The target was the head decoration protein from Pseudomonadota.

Target sequence: MASRDLYNNVGLTHAVSPAVLTATNTSAAIDLAGFEGATVVITTGAIAGSGNFTPKLTHSDTSGGTYTDVAAADLIGSFPAVLAADTAYKVGYKGAKQFVKTVLTLNSGTSIAASAVIVKSHARSKPVA

Starting minibinder, 63 residues: SSEEKEMIEFMIEQVIKNQRLLDKVLDEMEEEGMPDIPKMKKKAKKEFEEQLEELEKKMEELQ

Predicted structure:
């Protein structure tokens, strides 16, 4: 049984714990309730067998509902078309839905070592469009 | 087996690389003014350390 610690309640949650991914990975639903925004941080290590993965974020109003792709207008920054090895990516979410999932889609090749973290924030003011 | 130990060692290396990259991004976010980053870094580090301990335990069990 893992010990509870004082850091379990901070606004950082692993959507994908560091792992060697050999297939498309879809995270568990990440609840954004109580926060005004979120940032997806994707980190990568080695690529094997020309592993070609495309990251995206999906969102939904319900935990178990249908998730749809987050449109570019609801992102701050952009995801790459293909993840590179040994790289970090940071993409913000400014959409209005409560739940998000990360998706790392295997297009071709063997594997990538990767992780994804959702950093939740209490922004005092929203950016003015 | 030797192959299993090599895979675990590789996974350990990848966890360490991912931890270092996450720390760099979190440092950037702190410089940009996001609150609570020190607490988030401590949480992430603890989770990586727990994952590394599990991998090291698996490697010992292959003796």
């Amino acid at each position: 049984m893992a010990s509870r610690d004082l850091y379990n309640n901070v606004g950082l949650t692993h959507a994908v714990s560091p792992a060697v991914l050999t297939a498309t990975n879809t995270s568990a639903a990440i609840d954004l309730a109580g926060f005004e925004g979120a940032t997806v941080v994707i980190t990568t290590g080695a690529i094997a067998g020309s592993g070609n993965f495309t990251p995206k974020l999906t969102h939904s109003d319900t935990s178990g509902g249908t998730y749809t792709d987050v449109a570019a207008a609801d992102l701050i920054g952009s995801f790459p078309a293909v993840l590179a090895a040994d790289t970090a990516y940071k993409v913000g979410y400014k959409g209005a839905k409560q739940f998000v999932k990360t998706v790392l889609t295997l297009n071709s090749g063997t594997s990538i070592a990767a992780s994804a973290v959702i950093v939740k924030s209490h922004a005092r003011s929203k950016p003015v469009a | 087996s030797s192959e299993e130990k090599e895979m675990i060692e590789f996974m350990i290396e990848q966890v360490i690389k991912n931890q270092r990259l996450l720390d760099k991004v979190l440092d950037e976010m702190e410089e940009e003014g996001m609150p609570d980053i020190p607490k988030m870094k401590k949480k992430a580090k603890k989770e990586f350390e727990e994952q590394l301990e599990e991998l090291e335990k698996k490697m010992e069990e292959l003796q």

Every structure and binding outcome here is a prediction drawn from a modelled interface, not a measurement.

In round 1, the binder swap K39R was predicted to be strongly unfavorable for binding. In the starting design, which served as the reference, K39 on helix 2 lay against target Y7 and V10. Arginine kept the positive charge, but the variant could not be placed reliably on the target, so no new contacts were available to explain the loss.

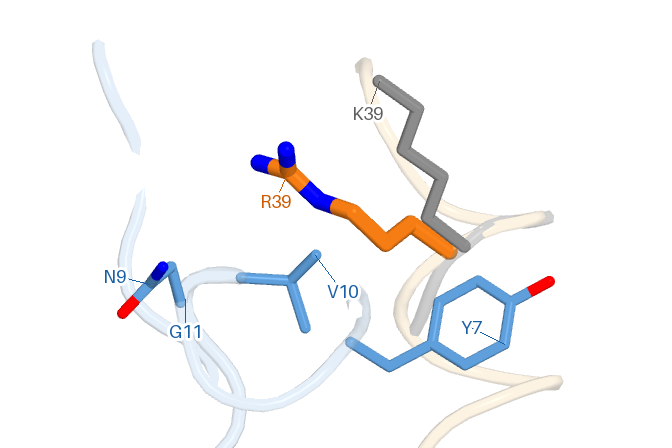
K39R is overlaid on the earlier design's pose near target Y7 and V10, with the old side chain gray, the new one orange and target residues blue. Each close-up shows one of several predicted models, with close polar atoms joined by dashes; the discussion ignores those that don't recur across predictions.

With K43L in round 2, the binder was expected to bind much less strongly. K43, on helix 2, had formed a hydrogen bond to the backbone of target L12, a strand residue. Leucine, whose side chain cannot make such a bond, rested against target V10 instead. Binder K39 also lost target Y7 and V10, and binder N18 lost target P18. The new nonpolar contact was apparently a poor substitute, and the reference stood.

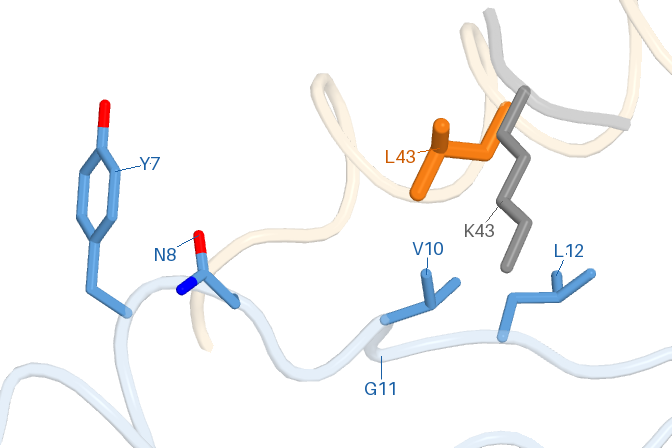
K43L is shown with target Y7, V10 and L12.

The M11I variant of round 3 probably bound less strongly, according to the prediction, and was set aside. Both methionine and isoleucine at this helix 1 position only grazed target V20. Farther along the helix, binder N18 lost its contact with target P18 and its hydrogen bond to target T43, suggesting an indirect cost.

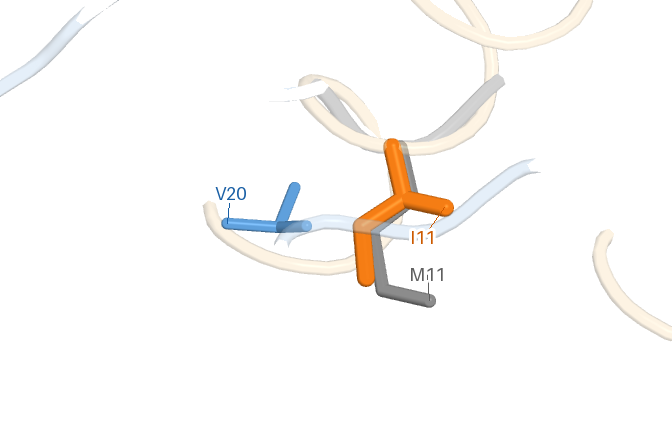
M11I is shown beside target V20.

In round 4, E47A was computed to be highly unfavorable for binding. E47, on helix 2, had both leaned on target H14 and hydrogen-bonded to it, whereas alanine scarcely reached it. Binder N18 and K39 also lost target P18 and Y7, respectively. A methyl group was probably too small to engage the histidine ring, and the glutamate stayed.

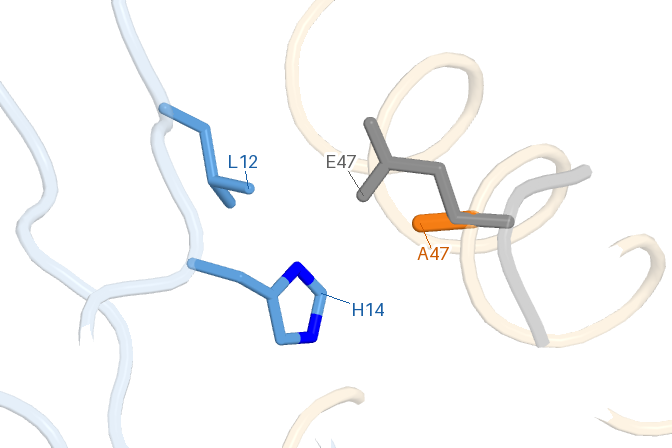
E47A is shown with target L12 and H14.

Given F10I and K43Y together in round 5, the binder was predicted to bind far less strongly. F10 on helix 1 had covered target V20 and A46, while K43 had bonded to the backbone of target L12. The variant yielded no trustworthy bound arrangement, and the loss could not be assigned to either swap. Neither was kept.

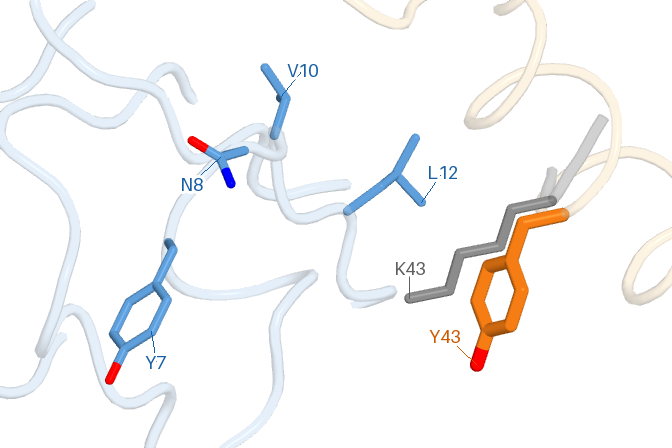
K43Y is shown near target Y7, V10 and L12.

The Q51K variant of round 6 probably bound more strongly, as modelled, and became the reference. Q51, on helix 2, had touched target loop residue P18 and hydrogen-bonded to its backbone. Lysine kept the contact without the bond. Meanwhile, binder N18 left target P18 for T44 and A114, binder E47 moved its hydrogen bond from target H14 to S17, and binder K39 lost target Y7. The gain may have come from this wider resettling of the interface.

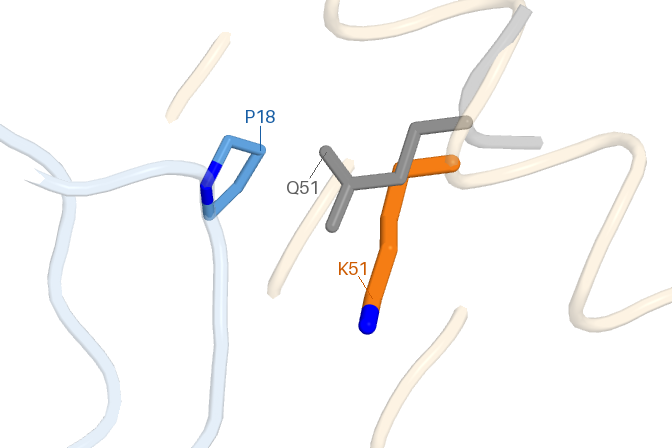
Q51K is shown beside target P18.

In round 7, the pair E47L and F48L was predicted to be very unfavorable for binding and was discarded. On helix 2, L47 still met target H14 but lacked the hydrogen bond to S17. F48 had rested on target P18, whereas the smaller L48 found no lasting partner. Binder N18 also lost target T44, including a backbone hydrogen bond, and A114. Removing either the polar group or the aromatic ring could have contributed.

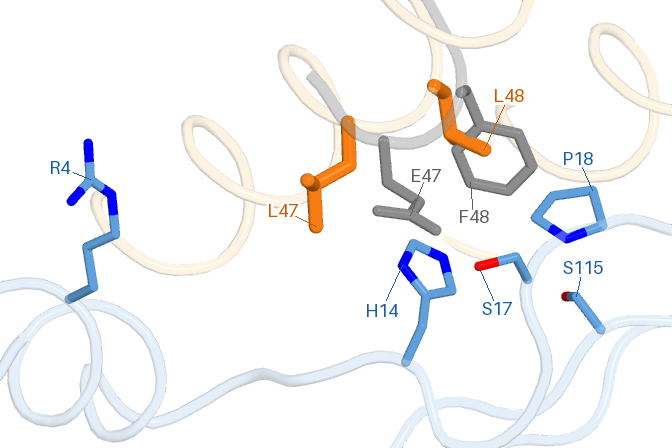
E47L and F48L are shown with target H14, S17 and P18.

With M11K in round 8, the binder was expected to bind more strongly, and the swap joined Q51K in the reference. Lysine only brushed target V20, as methionine and isoleucine had, so the contacts did not explain the gain. A flexible, charged side chain may simply have suited this rim position better than a nonpolar one.

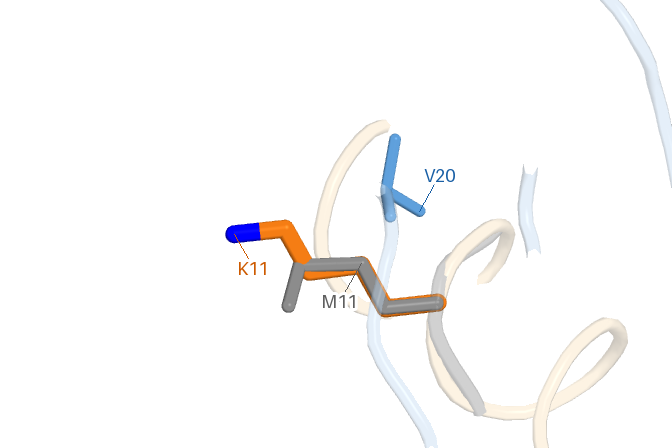
M11K is shown beside target V20.

The round 9 variant, carrying F10Y and M59L, was predicted to bind more strongly, and both swaps entered the reference. Binder F10 had by then been touching only target A46. Tyrosine, which adds a hydroxyl to the same ring, reached both V20 and A46, and binder K11 also settled against V20. Position 59 on helix 2 had no persistent target contact before or after. Better coverage of the nonpolar valine was a plausible cause, although neither swap was tested alone.

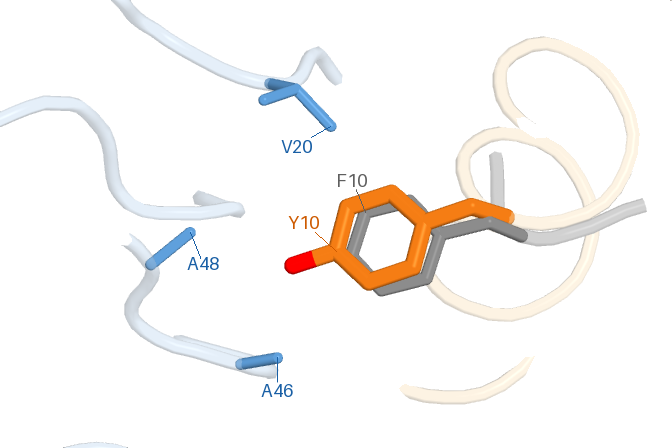
F10Y is shown with target V20, A46 and A48.

In round 10, L21I was computed to be roughly neutral for binding. L21, on helix 1, had fitted against target T43, D86 and T87. Isoleucine kept T43 and D86 but exchanged T87 for A88, while binder L22 gained target T43. The site seemed to accept either shape of nonpolar side chain, and the reference kept leucine.

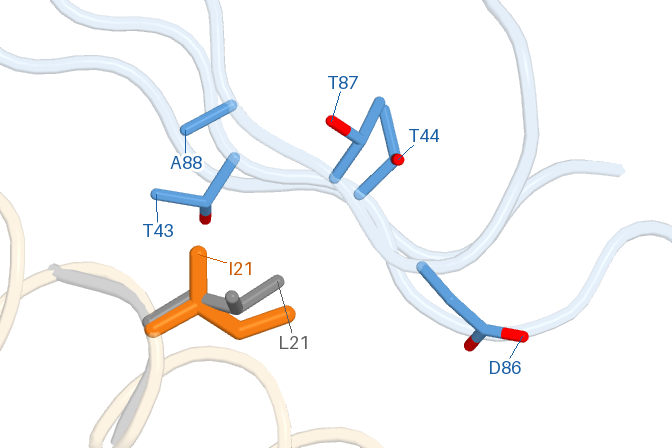
L21I is shown among target T43, D86, T87 and A88.

With K39L in round 11, the binder was expected to bind about as strongly. In the current reference, binder K39 no longer had a stable contact with the target. Leucine reached target loop residue V10, but this nonpolar pairing brought no evident benefit and was not adopted.

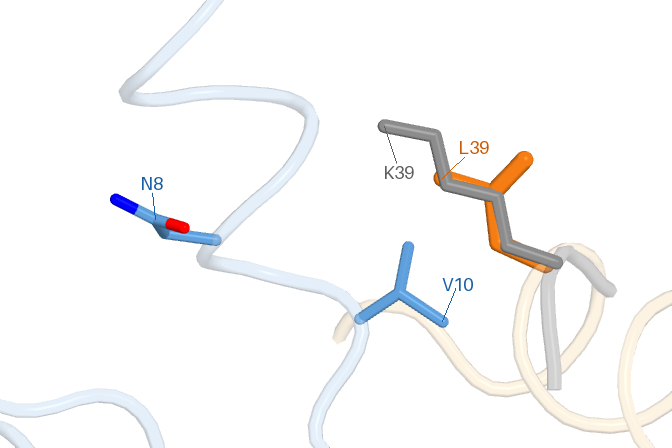
K39L is shown with target N8 and V10.

The K39E variant of round 12 probably bound about as strongly, by the same prediction, leaving the reference unchanged. Glutamate also reached target V10, where lysine had no steady hold. Since positive, neutral and negative side chains fared alike, charge at binder position 39 seemed unimportant in this background. The earlier result with arginine, obtained in the starting design, remained unexplained.

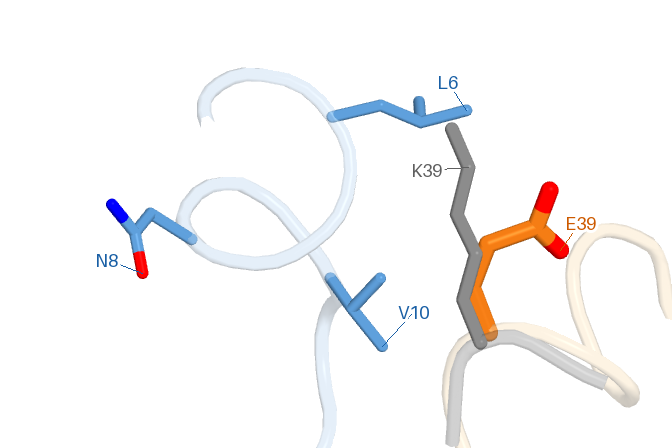
K39E is shown with target L6, N8 and V10.

In round 13, Q14M was predicted to be strongly unfavorable for binding. Q14, on helix 1, had nestled among target V20, A46 and A113 and hydrogen-bonded to the backbone of A46. Methionine retained V20 and A113 but lost A46 entirely, and a new hydrogen bond from binder E47 to target H14 did not compensate. The glutamine amide probably supplied a backbone anchor that a nonpolar chain of similar length could not, and Q14 was retained.

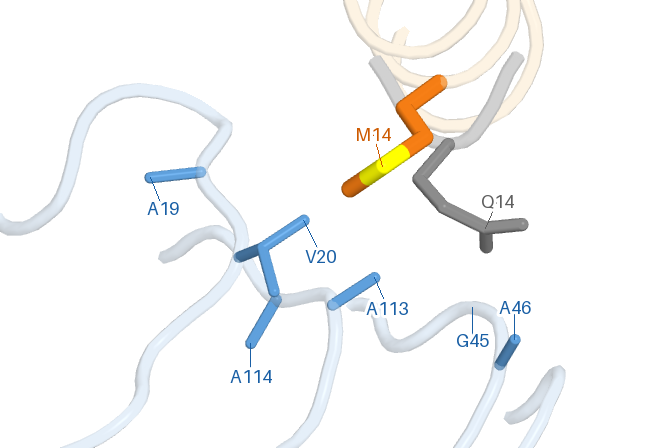
Q14M is shown among target V20, A46 and A113.

Carrying E53K in round 14, the binder was expected to bind about as strongly as the reference. Neither side chain at this helix 2 position engaged the target consistently, which may explain why reversing the charge mattered little. Binder M40 lost target V10 without apparent cost. The swap was not carried forward.

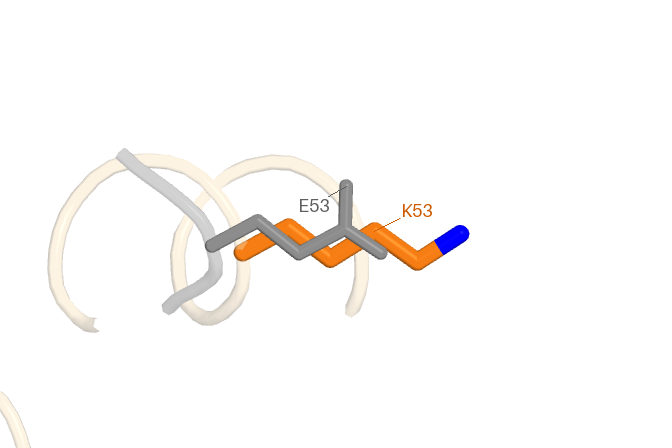
E53K is shown with no target residue near enough to be drawn.

The V15M variant of round 15 probably bound much less strongly, as modelled, and was dropped. Both valine and methionine on helix 1 touched target P18, but contacts shifted elsewhere. Binder K11 lost target V20, and binder N18 lost target T44 and A114, while binder P35 gained target S125 and binder E47 bonded to target H14. The longer side chain may have nudged helix 1 out of its seat.

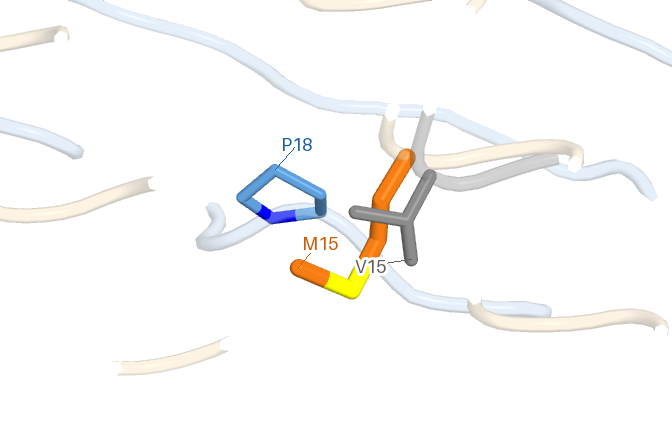
V15M is shown beside target P18.

In round 16, E32I was computed to be highly unfavorable for binding. E32, near the end of helix 1, had formed a salt bridge with target K90, which uncharged isoleucine could not reproduce. That was a plausible cause, though an uncertain one, because the variant's position on the target was unresolved. The reference kept E32.

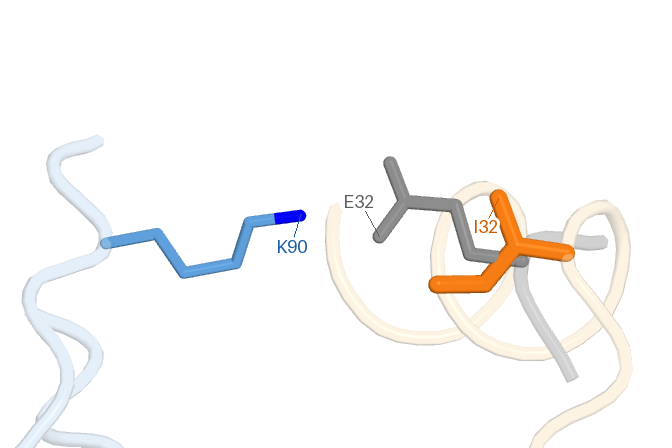
E32I is overlaid on the earlier design's pose beside target K90.

With E47T in round 17, the binder was predicted to bind about as strongly, and the reference stood. Threonine stayed against target H14 but gave up the hydrogen bond to S17, and binder K11 lost target V20. Set beside the alanine result, this suggested that reaching H14 mattered more than carrying a negative charge. It also cast suspicion on F48L in round 7, where L47 had likewise kept H14, without proving that swap responsible.

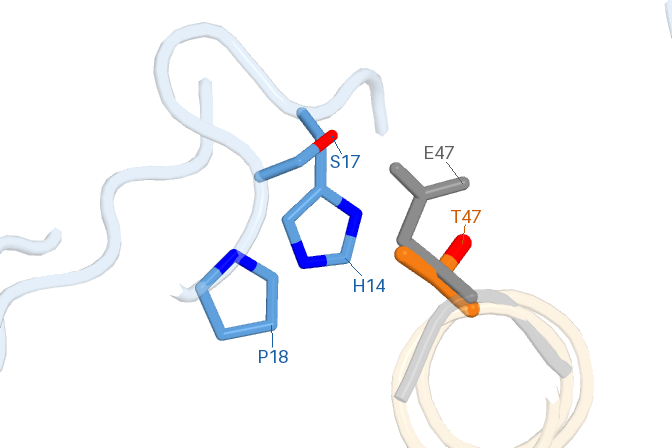
E47T is shown with target H14, S17 and P18.

The round 18 variant, combining N18S and P35F, was predicted to bind less strongly and was not kept. N18, on helix 1, had contacted target T43, T44 and A114, with hydrogen bonds to T43 and the T44 backbone. The shorter serine touched target P18 and bonded to T43 and S115. In the binder's loop, P35 had skimmed target V10, whereas phenylalanine held no regular contact. Binder L21, M34 and M40 also lost target D86, S121 and V10, respectively. The effects of the two swaps could not be separated.

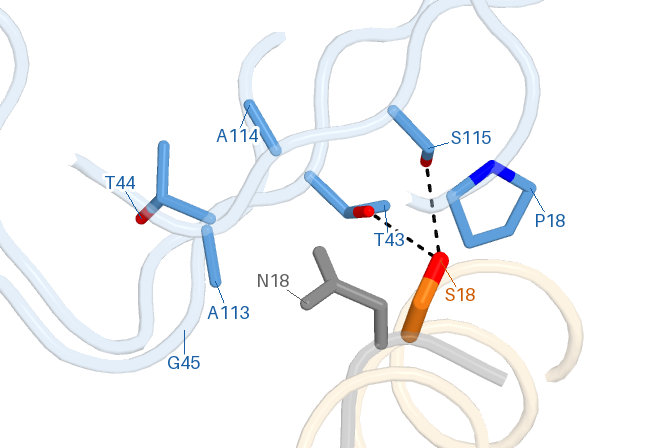
N18S is shown among target P18, T43, T44, A114 and S115.

In round 19, N18L was computed to be essentially neutral for binding. Leucine gave up the hydrogen bonds of asparagine but kept its contact with target T43, T44 and A114 and added P18 and A113. Broader nonpolar packing apparently offset the lost polar interactions. The reference kept asparagine.

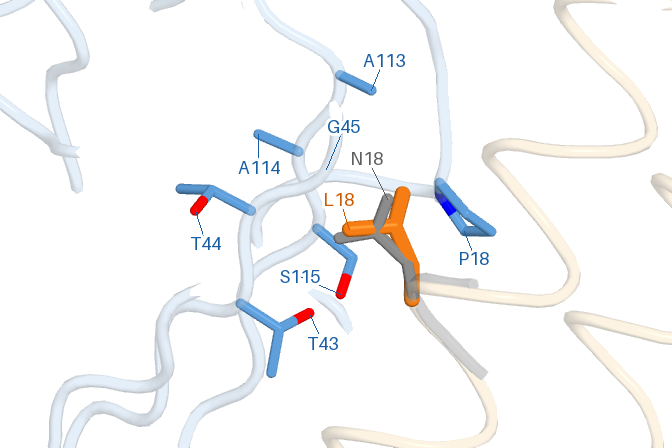
N18L is shown among target P18, T43, T44, A113 and A114.

The best design overall was the reference established in round 9. It carried F10Y, M11K, Q51K and M59L, had a confidently modelled interface, and was predicted to bind far more strongly than the starting design.

Final binder sequence: SSEEKEMIEYKIEQVIKNQRLLDKVLDEMEEEGMPDIPKMKKKAKKEFEEKLEELEKKLEELQ

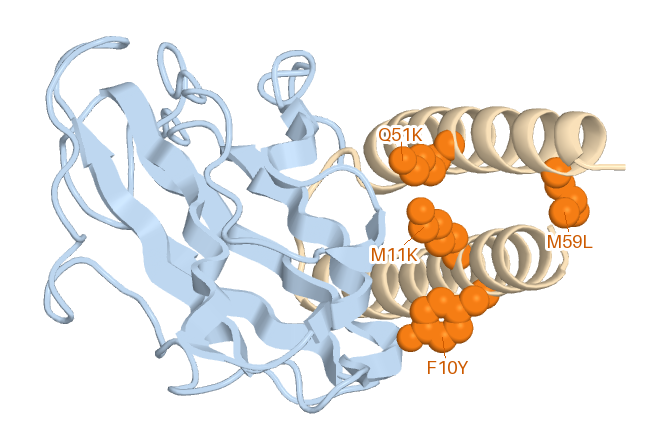
The whole final complex is shown with the target pale blue, the binder pale orange and the side chains changed from the start as orange spheres.

Taken together, the predictions favored two helices laying nonpolar side chains across the target's strands, supported by well-placed polar groups. Binder L21 lay on target T43, D86 and T87, binder L22 and V25 on target V41, binder M29 and M40 on target V119, and binder L26 and A44 on target L12. Of these binder positions only 21 was varied, and it accepted isoleucine. The favored polar anchors were binder Q14 and K43, bonding to the target backbone at A46 and L12, and binder E32, pairing with target K90. Binder K17 formed an untested salt bridge with target D86.

Around target H14, P18 and V20, the predictions favored a binder with aromatic rings at 10 and 48, although the evidence for both came from paired swaps. They also favored lysines at 11 and 51, a compact valine at 15, and glutamate or threonine at 47. Binder position 18 could rely on either the hydrogen bonds of asparagine or the packing of leucine. The changes to avoid were nonpolar replacements at binder positions 14, 32 and 43, isoleucine at 11, the bulkier methionine at 15, alanine at 47 and, at least in the starting design, arginine at 39.